User: The target is the Immunity protein 35 domain-containing protein from Leptospira weilii.

Target sequence: MDLIAATEVAKQFIARQNTHDLALNGIPLEHGHVFSFNYNSAKYLSTNKFSDMLVGHGPCLIDKSTEEVIEYGSAFSVEHAVQDYCLKMGYIKTNPT

Starting nanobody, numbered sequentially along the chain: DVQLVESGGGLVQPGGSLRLSCAASGDISRIQVMGWYRQAPGKQRELVATISSDGDTDYADSVKGRFTISRDNAKNTVYLQMNSLRPEDTAVYYCNANARISLIFFQEYWGQGTLVTVSS

Co-folded model of the target and the binder:
């Protein structure tokens, strides 16, 4: 899966949400085994006001091998979500400090 | 593509004032909102102030009443007037813009940052 395919997956994902006018915030970012992307309401992305923010959303991942979208909660940073998913799938291993 | 260039940072005493500028150039017609973020050493980047293309503004609670964001549309420049500066305002200040590239796609742009130091 390349960036063009990942971008299309992200666009189709937000189109299916059947709520609010959603938009992608930037192109997907590659993290080895996954891409990450973020979305919010188009209103929030146009104003950057907290009152326009779609709450409860966190980073989304796309698994490059399965092409599935995994949605994380707002408590996760992109970095934490990538690490959590890749550890669960066995793509990476924990290392001691 | 959009380029953002900050200026106006420097060293100032507590209680002093500074005015930051952010000049936007390139494909600026699609910009929907501009603003200022700051990052102190060892801290996460935080929102300071925003101004939408309609002139609507918002501020972080920590700067309300002390900082004012404004825009000069003729110069495509956004300003941050910082008054009553405190040591905790010491940070690198970044200009930010969000442009609507298509119906469902926004692109974020950042400046290189300007250092503000508030110290006795």

Reply: All structures and outcomes here come from computational predictions of the interface, not from measurements.

User: The first step is p.Leu103Tyr in the binder's CDR3, where leucine grazes target Ala23. Is predicted binding worse or better?

Reply: Neither; it is about unchanged. Tyrosine makes no steady contact, so this side chain probably contributes little. The starting design remains the template.

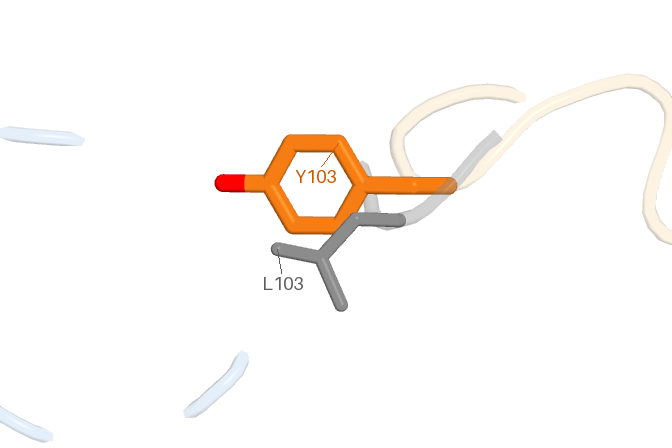
The p.Leu103Tyr swap, with no target residue close enough to draw; close-ups show old side chains in gray, new ones in orange and target residues in blue. Dashes in these pictures mark polar contacts in a single prediction; only those that persist from model to model count as bonds in the text.

User: Next, p.Thr57Gly in CDR2 comes with p.Leu103Gln. The old residues only brush target Lys49 and Ala23, respectively. Does the pair raise, lower or preserve predicted binding?

Reply: It preserves it, and the template stays. Gly57 has no steady contact and Gln103 still grazes Ala23, suggesting both positions are peripheral.

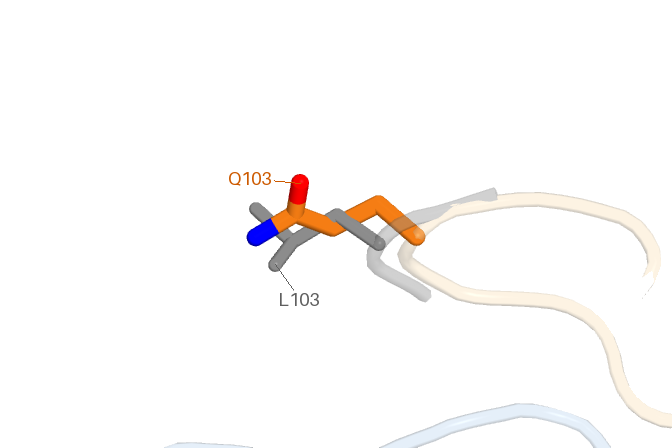
The p.Leu103Gln swap, with no target residue close enough to draw.

User: Binder Phe105, in CDR3, packs against target Leu24, Gly26 and Ile27. Does p.Phe105Leu weaken the modelled hold?

Reply: No, the predicted hold becomes firmer, and Leu105 enters the template. It touches the same residues, so the contacts alone don't explain the gain. A smaller, flexible aliphatic side chain may fit this hydrophobic patch better than a rigid ring.

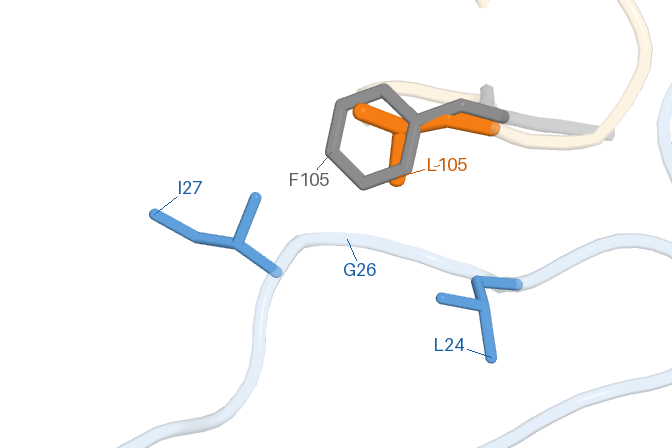
The p.Phe105Leu swap beside target Leu24, Gly26 and Ile27.

User: Neighbouring Phe106 rests against target Ala23, Ala42, Leu45 and Ser46, with backbone hydrogen bonds to target Leu24 and Gly26. What is the verdict on p.Phe106Trp: tighter, looser or the same?

Reply: Far looser, by prediction, so the template keeps Phe106. No reliable bound arrangement emerges, leaving no new contacts to describe. The larger indole may simply not fit.

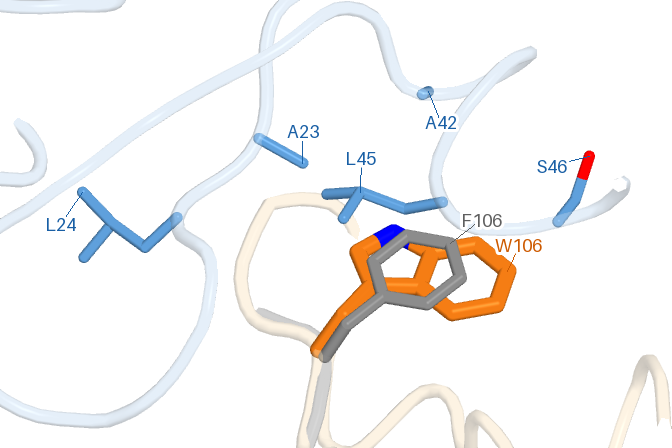
The p.Phe106Trp swap with target Ala23, Leu24, Ala42, Leu45 and Ser46.

User: Ile104 in CDR3 lies against target Lys11 and forms a backbone hydrogen bond with target Leu24. How does p.Ile104Leu look?

Reply: Promising: predicted binding improves, and Leu104 joins the template. It keeps those contacts and also reaches target Ile14. Leucine branches farther from the backbone, which probably places its methyl groups better against that helix.

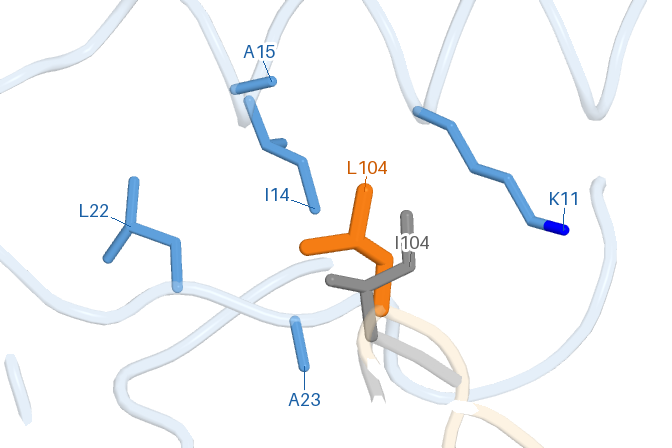
The p.Ile104Leu swap near target Lys11, Ile14, Ala15, Leu22 and Ala23.

User: Ser52 in CDR2 just skims target Ser46. Is p.Ser52Thr worth synthesizing for tighter binding?

Reply: Probably not; predicted binding looks unchanged, so Ser52 stays. Threonine packs against target Thr47, but this small contact apparently adds little.

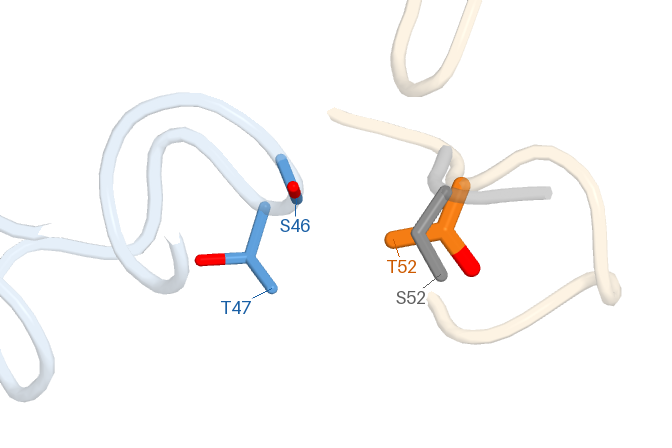
The p.Ser52Thr swap beside target Ser46 and Thr47.

User: The template's Leu105 sits against target Leu24, Gly26 and Ile27. Is binding worse or better with p.Leu105Phe?

Reply: Worse in the prediction, so Leu105 stays. The ring touches the same residues, again suggesting that shape matters. The preference for leucine holds with either isoleucine or leucine at binder position 104.

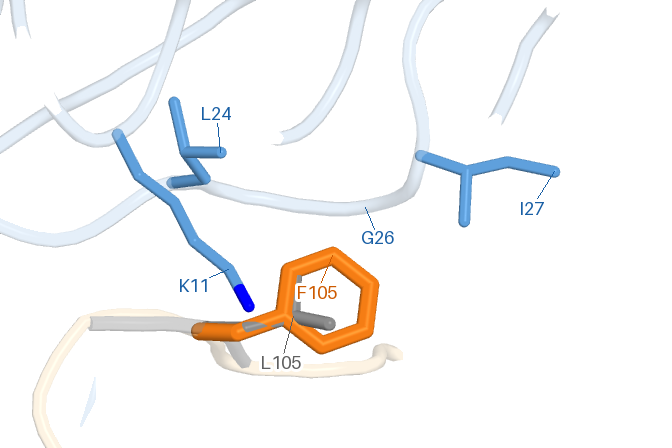
The p.Leu105Phe swap near target Lys11, Leu24, Gly26 and Ile27.

User: Now p.Ser52Thr comes with p.Asp56Gly, both in CDR2. Ser52 skims target Ser46, and Asp56 forms a salt bridge with target Lys49. Does this raise, lower or preserve binding?

Reply: It is predicted to preserve it, and neither swap is kept. Thr52 meets target Thr47, while Gly56 gives up the salt bridge. Since threonine alone is neutral, the bridge seems dispensable, perhaps because water competes for those charges.

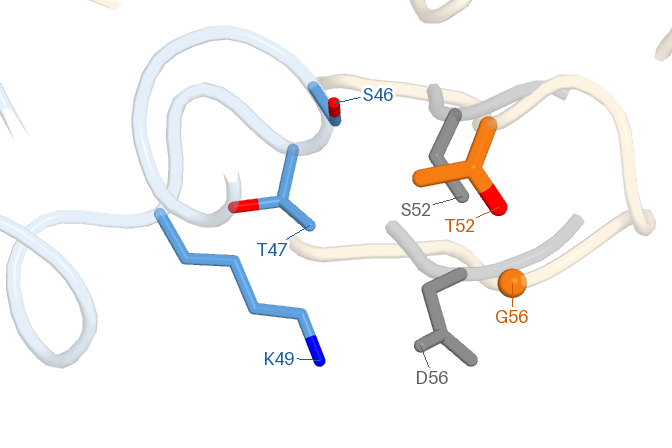
The p.Ser52Thr and p.Asp56Gly swaps with target Ser46, Thr47 and Lys49.

User: Arg100 in CDR3 makes only glancing contact with target Ala42. Does p.Arg100Leu reduce the hold?

Reply: No, the modelled hold is about the same, and the template stands. Leu100 has no steady contact. Binder Ser102 and the backbone of binder Leu103 gain hydrogen bonds to target Lys11, while Leu104 loses target Ile14; these shifts may cancel.

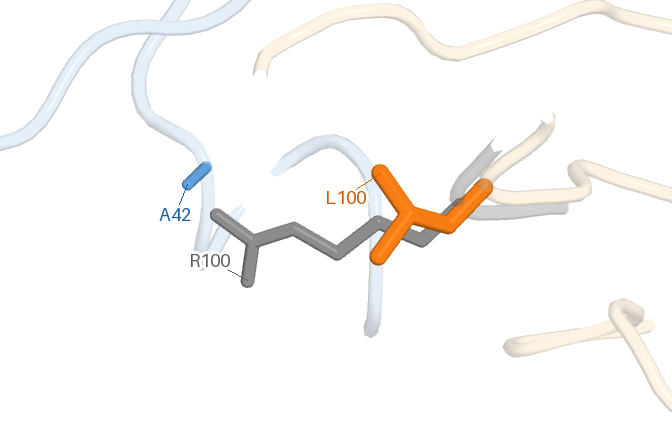
The p.Arg100Leu swap near target Ala42.

User: Binder Leu104 touches target Lys11 and Ile14, with its backbone bonded to target Leu24. Tighter, looser or the same with p.Leu104Val?

Reply: Looser, as predicted, so Leu104 stays. Valine keeps the backbone bond and Lys11 but misses Ile14. Like isoleucine, it branches close to the backbone and probably lacks leucine's reach.

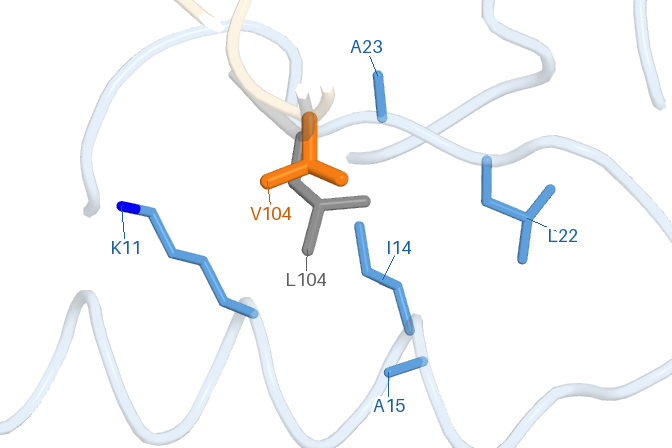
The p.Leu104Val swap near target Lys11, Ile14, Ala15, Leu22 and Ala23.

User: Binder Phe106 nestles among target Ala23, Ala42, Leu45 and Ser46, while Glu108, also in CDR3, grazes target Asn25. How does p.Phe106Ile with p.Glu108Asp look?

Reply: Poor; predicted binding deteriorates sharply, and both are dropped. Ile106 keeps the backbone bonds but loses Ser46, and Asp108 still grazes Asn25. Binder Val33 leaves target Thr47 and Asn48, and the Asp56 salt bridge breaks. Binder Asn98 gains contact with target Ser46, and Arg100 a salt bridge to target Asp21. Losing the ring is the likelier cause, though this step cannot separate the swaps.

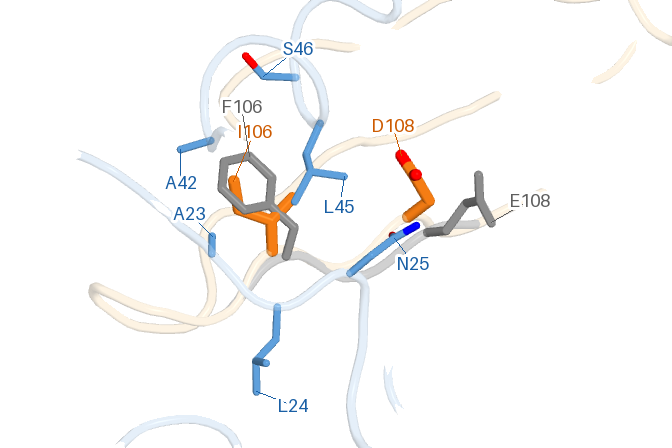
The p.Phe106Ile and p.Glu108Asp swaps with target Ala23, Leu24, Asn25, Ala42, Leu45 and Ser46.

User: Asn98 in CDR3 hydrogen-bonds to the backbone of target Leu45. Is p.Asn98Asp worth making?

Reply: No, it is predicted to bind far worse, with no trustworthy pose, so Asn98 stays. Asparagine probably donates a hydrogen bond to the backbone carbonyl. Aspartate cannot, and would put a negative charge beside that oxygen.

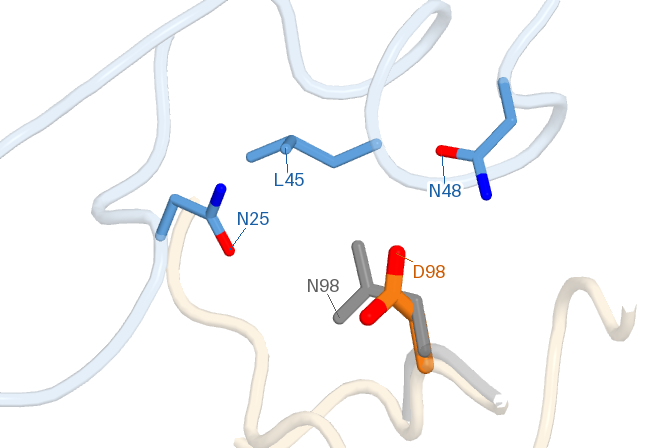
The p.Asn98Asp swap laid onto the earlier design's pose, near target Asn25, Leu45 and Asn48.

User: With binder Phe106 contacting target Ala23, Ala42, Leu45 and Ser46, is binding worse or better after p.Phe106Leu?

Reply: Much worse in the model, so Phe106 stays. Leucine retains the backbone bonds but packs only against Leu45, probably underfilling the site. Binder Asp58 loses target Lys49, and Leu104 loses target Ile14. New hydrogen bonds from binder Asn98 to target Asn48 and binder Ser102 to target Lys11 don't compensate.

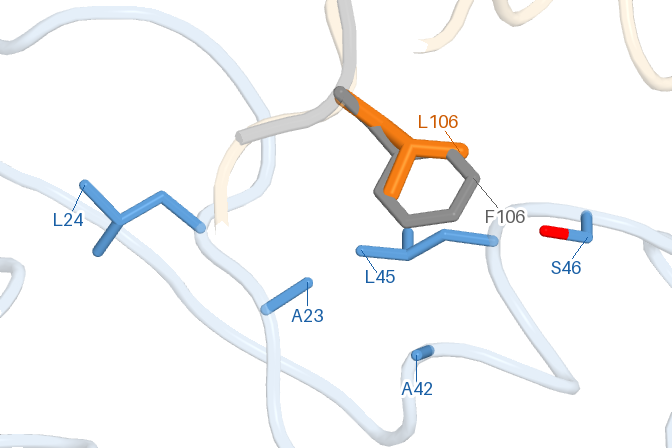
The p.Phe106Leu swap with target Ala23, Leu24, Ala42, Leu45 and Ser46.

User: Gln32 in CDR1 lies against target Ser46, and binder Leu104 against target Lys11 and Ile14. Does p.Gln32Lys with p.Leu104Ile raise, lower or preserve binding?

Reply: It lowers predicted binding, and the template is unchanged. Lys32 still touches Ser46, but Ile104 loses Ile14. The earlier comparison of isoleucine and leucine suggests position 104 is responsible.

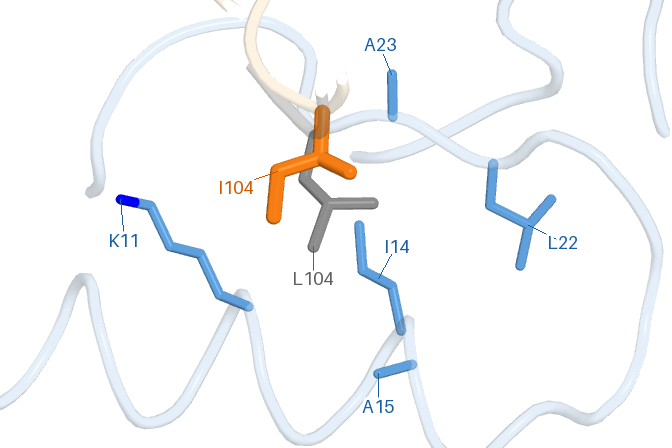
The p.Leu104Ile swap near target Lys11, Ile14, Ala15, Leu22 and Ala23.

User: Now p.Gln32Lys comes with p.Asn98Arg. Gln32 touches target Ser46, and Asn98 bonds to target Leu45's backbone. Does the pair weaken the hold?

Reply: No, the predicted hold becomes firmer, and both swaps enter the template. Lys32 keeps Ser46. Arg98 retains the backbone bond, packs against Leu45 and hydrogen-bonds to target Asn48. Binder framework residue Tyr37 also bonds to Asn48, while binder Asp58 loses target Lys49. A long hydrogen-bond donor plausibly suits this site, but neither swap is tested alone, so the credit goes to the pair.

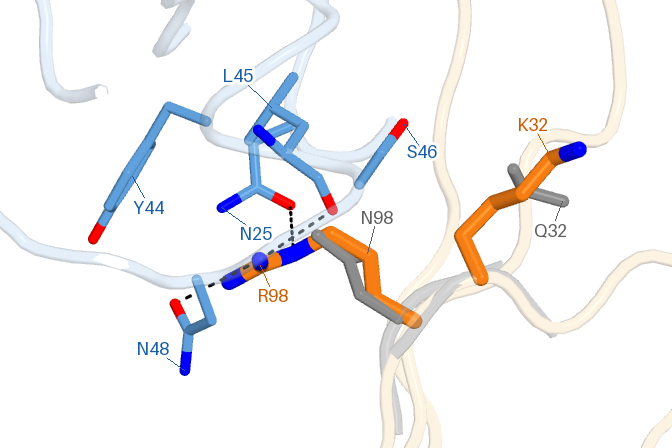
The p.Asn98Arg and p.Gln32Lys swaps with target Asn25, Tyr44, Leu45, Ser46 and Asn48.

User: In this template, Phe106 still meets target Ala23, Ala42, Leu45 and Ser46. What is the verdict on p.Phe106Leu here?

Reply: Far looser by prediction, so Phe106 remains. Leucine again keeps the backbone bonds and packs only against Leu45, and binder Val33 loses target Asn48. The new template apparently needs the ring too.

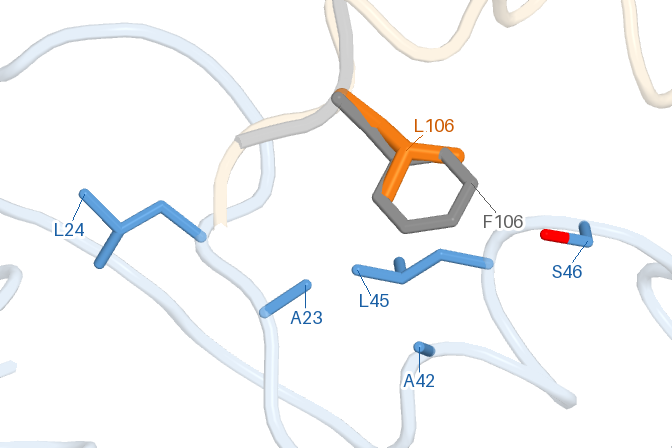
The p.Phe106Leu swap amid target Ala23, Leu24, Ala42, Leu45 and Ser46.

User: Binder Glu108 now packs against target Asn25. How does p.Glu108Asn look?

Reply: Unremarkable, with predicted binding unchanged, so Glu108 stays. Asparagine hydrogen-bonds to Asn25 instead, apparently an even trade that needs no negative charge.

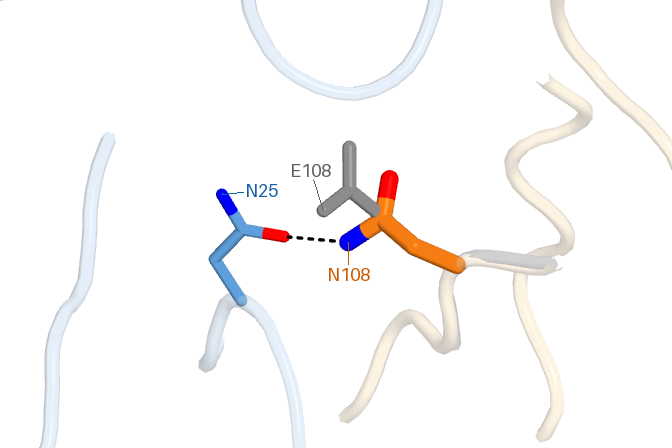
The p.Glu108Asn swap beside target Asn25.

User: Binder Ser52 still skims target Ser46. Is p.Ser52Thr worth synthesizing on this template?

Reply: Probably not; expected binding is about the same, and Ser52 stays. Threonine again meets target Thr47 without evident benefit.

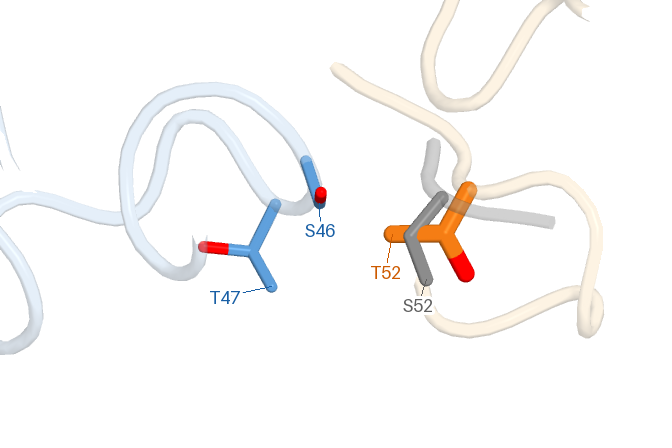
The p.Ser52Thr swap near target Ser46 and Thr47.

User: Which design is best overall?

Reply: The template carrying p.Gln32Lys, p.Asn98Arg, p.Ile104Leu and p.Phe105Leu. It is predicted to bind far better than the start, with a confidently modelled interface.

Final sequence: DVQLVESGGGLVQPGGSLRLSCAASGDISRIKVMGWYRQAPGKQRELVATISSDGDTDYADSVKGRFTISRDNAKNTVYLQMNSLRPEDTAVYYCNARARISLLLFQEYWGQGTLVTVSS

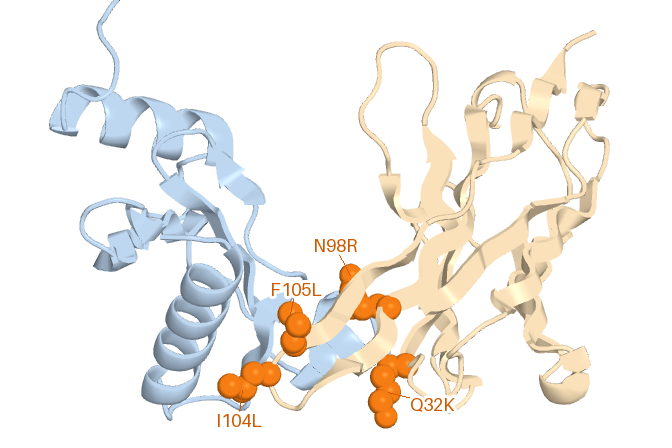
The final complex, with the target pale blue, the binder pale orange and side chains that differ from the start as orange spheres.

User: What does this target want from a binder?

Reply: The predictions favor a CDR3 whose backbone pairs with target Leu24 and Gly26, supported by closely fitting hydrophobic side chains. Binder position 106 wants phenylalanine among target Ala23, Ala42, Leu45 and Ser46. Position 104 favors leucine reaching target Ile14, and 105 favors leucine against target Leu24, Gly26 and Ile27.

At binder position 98, the predictions favor a hydrogen-bond donor for target Leu45's backbone. Arginine, paired with Lys32, does best and also engages target Asn48, alongside binder Val33, Tyr37 and Thr50. Binder positions 52, 56, 57, 100 and 103 tolerate the swaps tried without gain, as does 108 with asparagine.

The predictions argue against tryptophan or leucine at 106, and probably isoleucine there too. They also disfavor aspartate at 98, valine or isoleucine at 104, and phenylalanine at 105.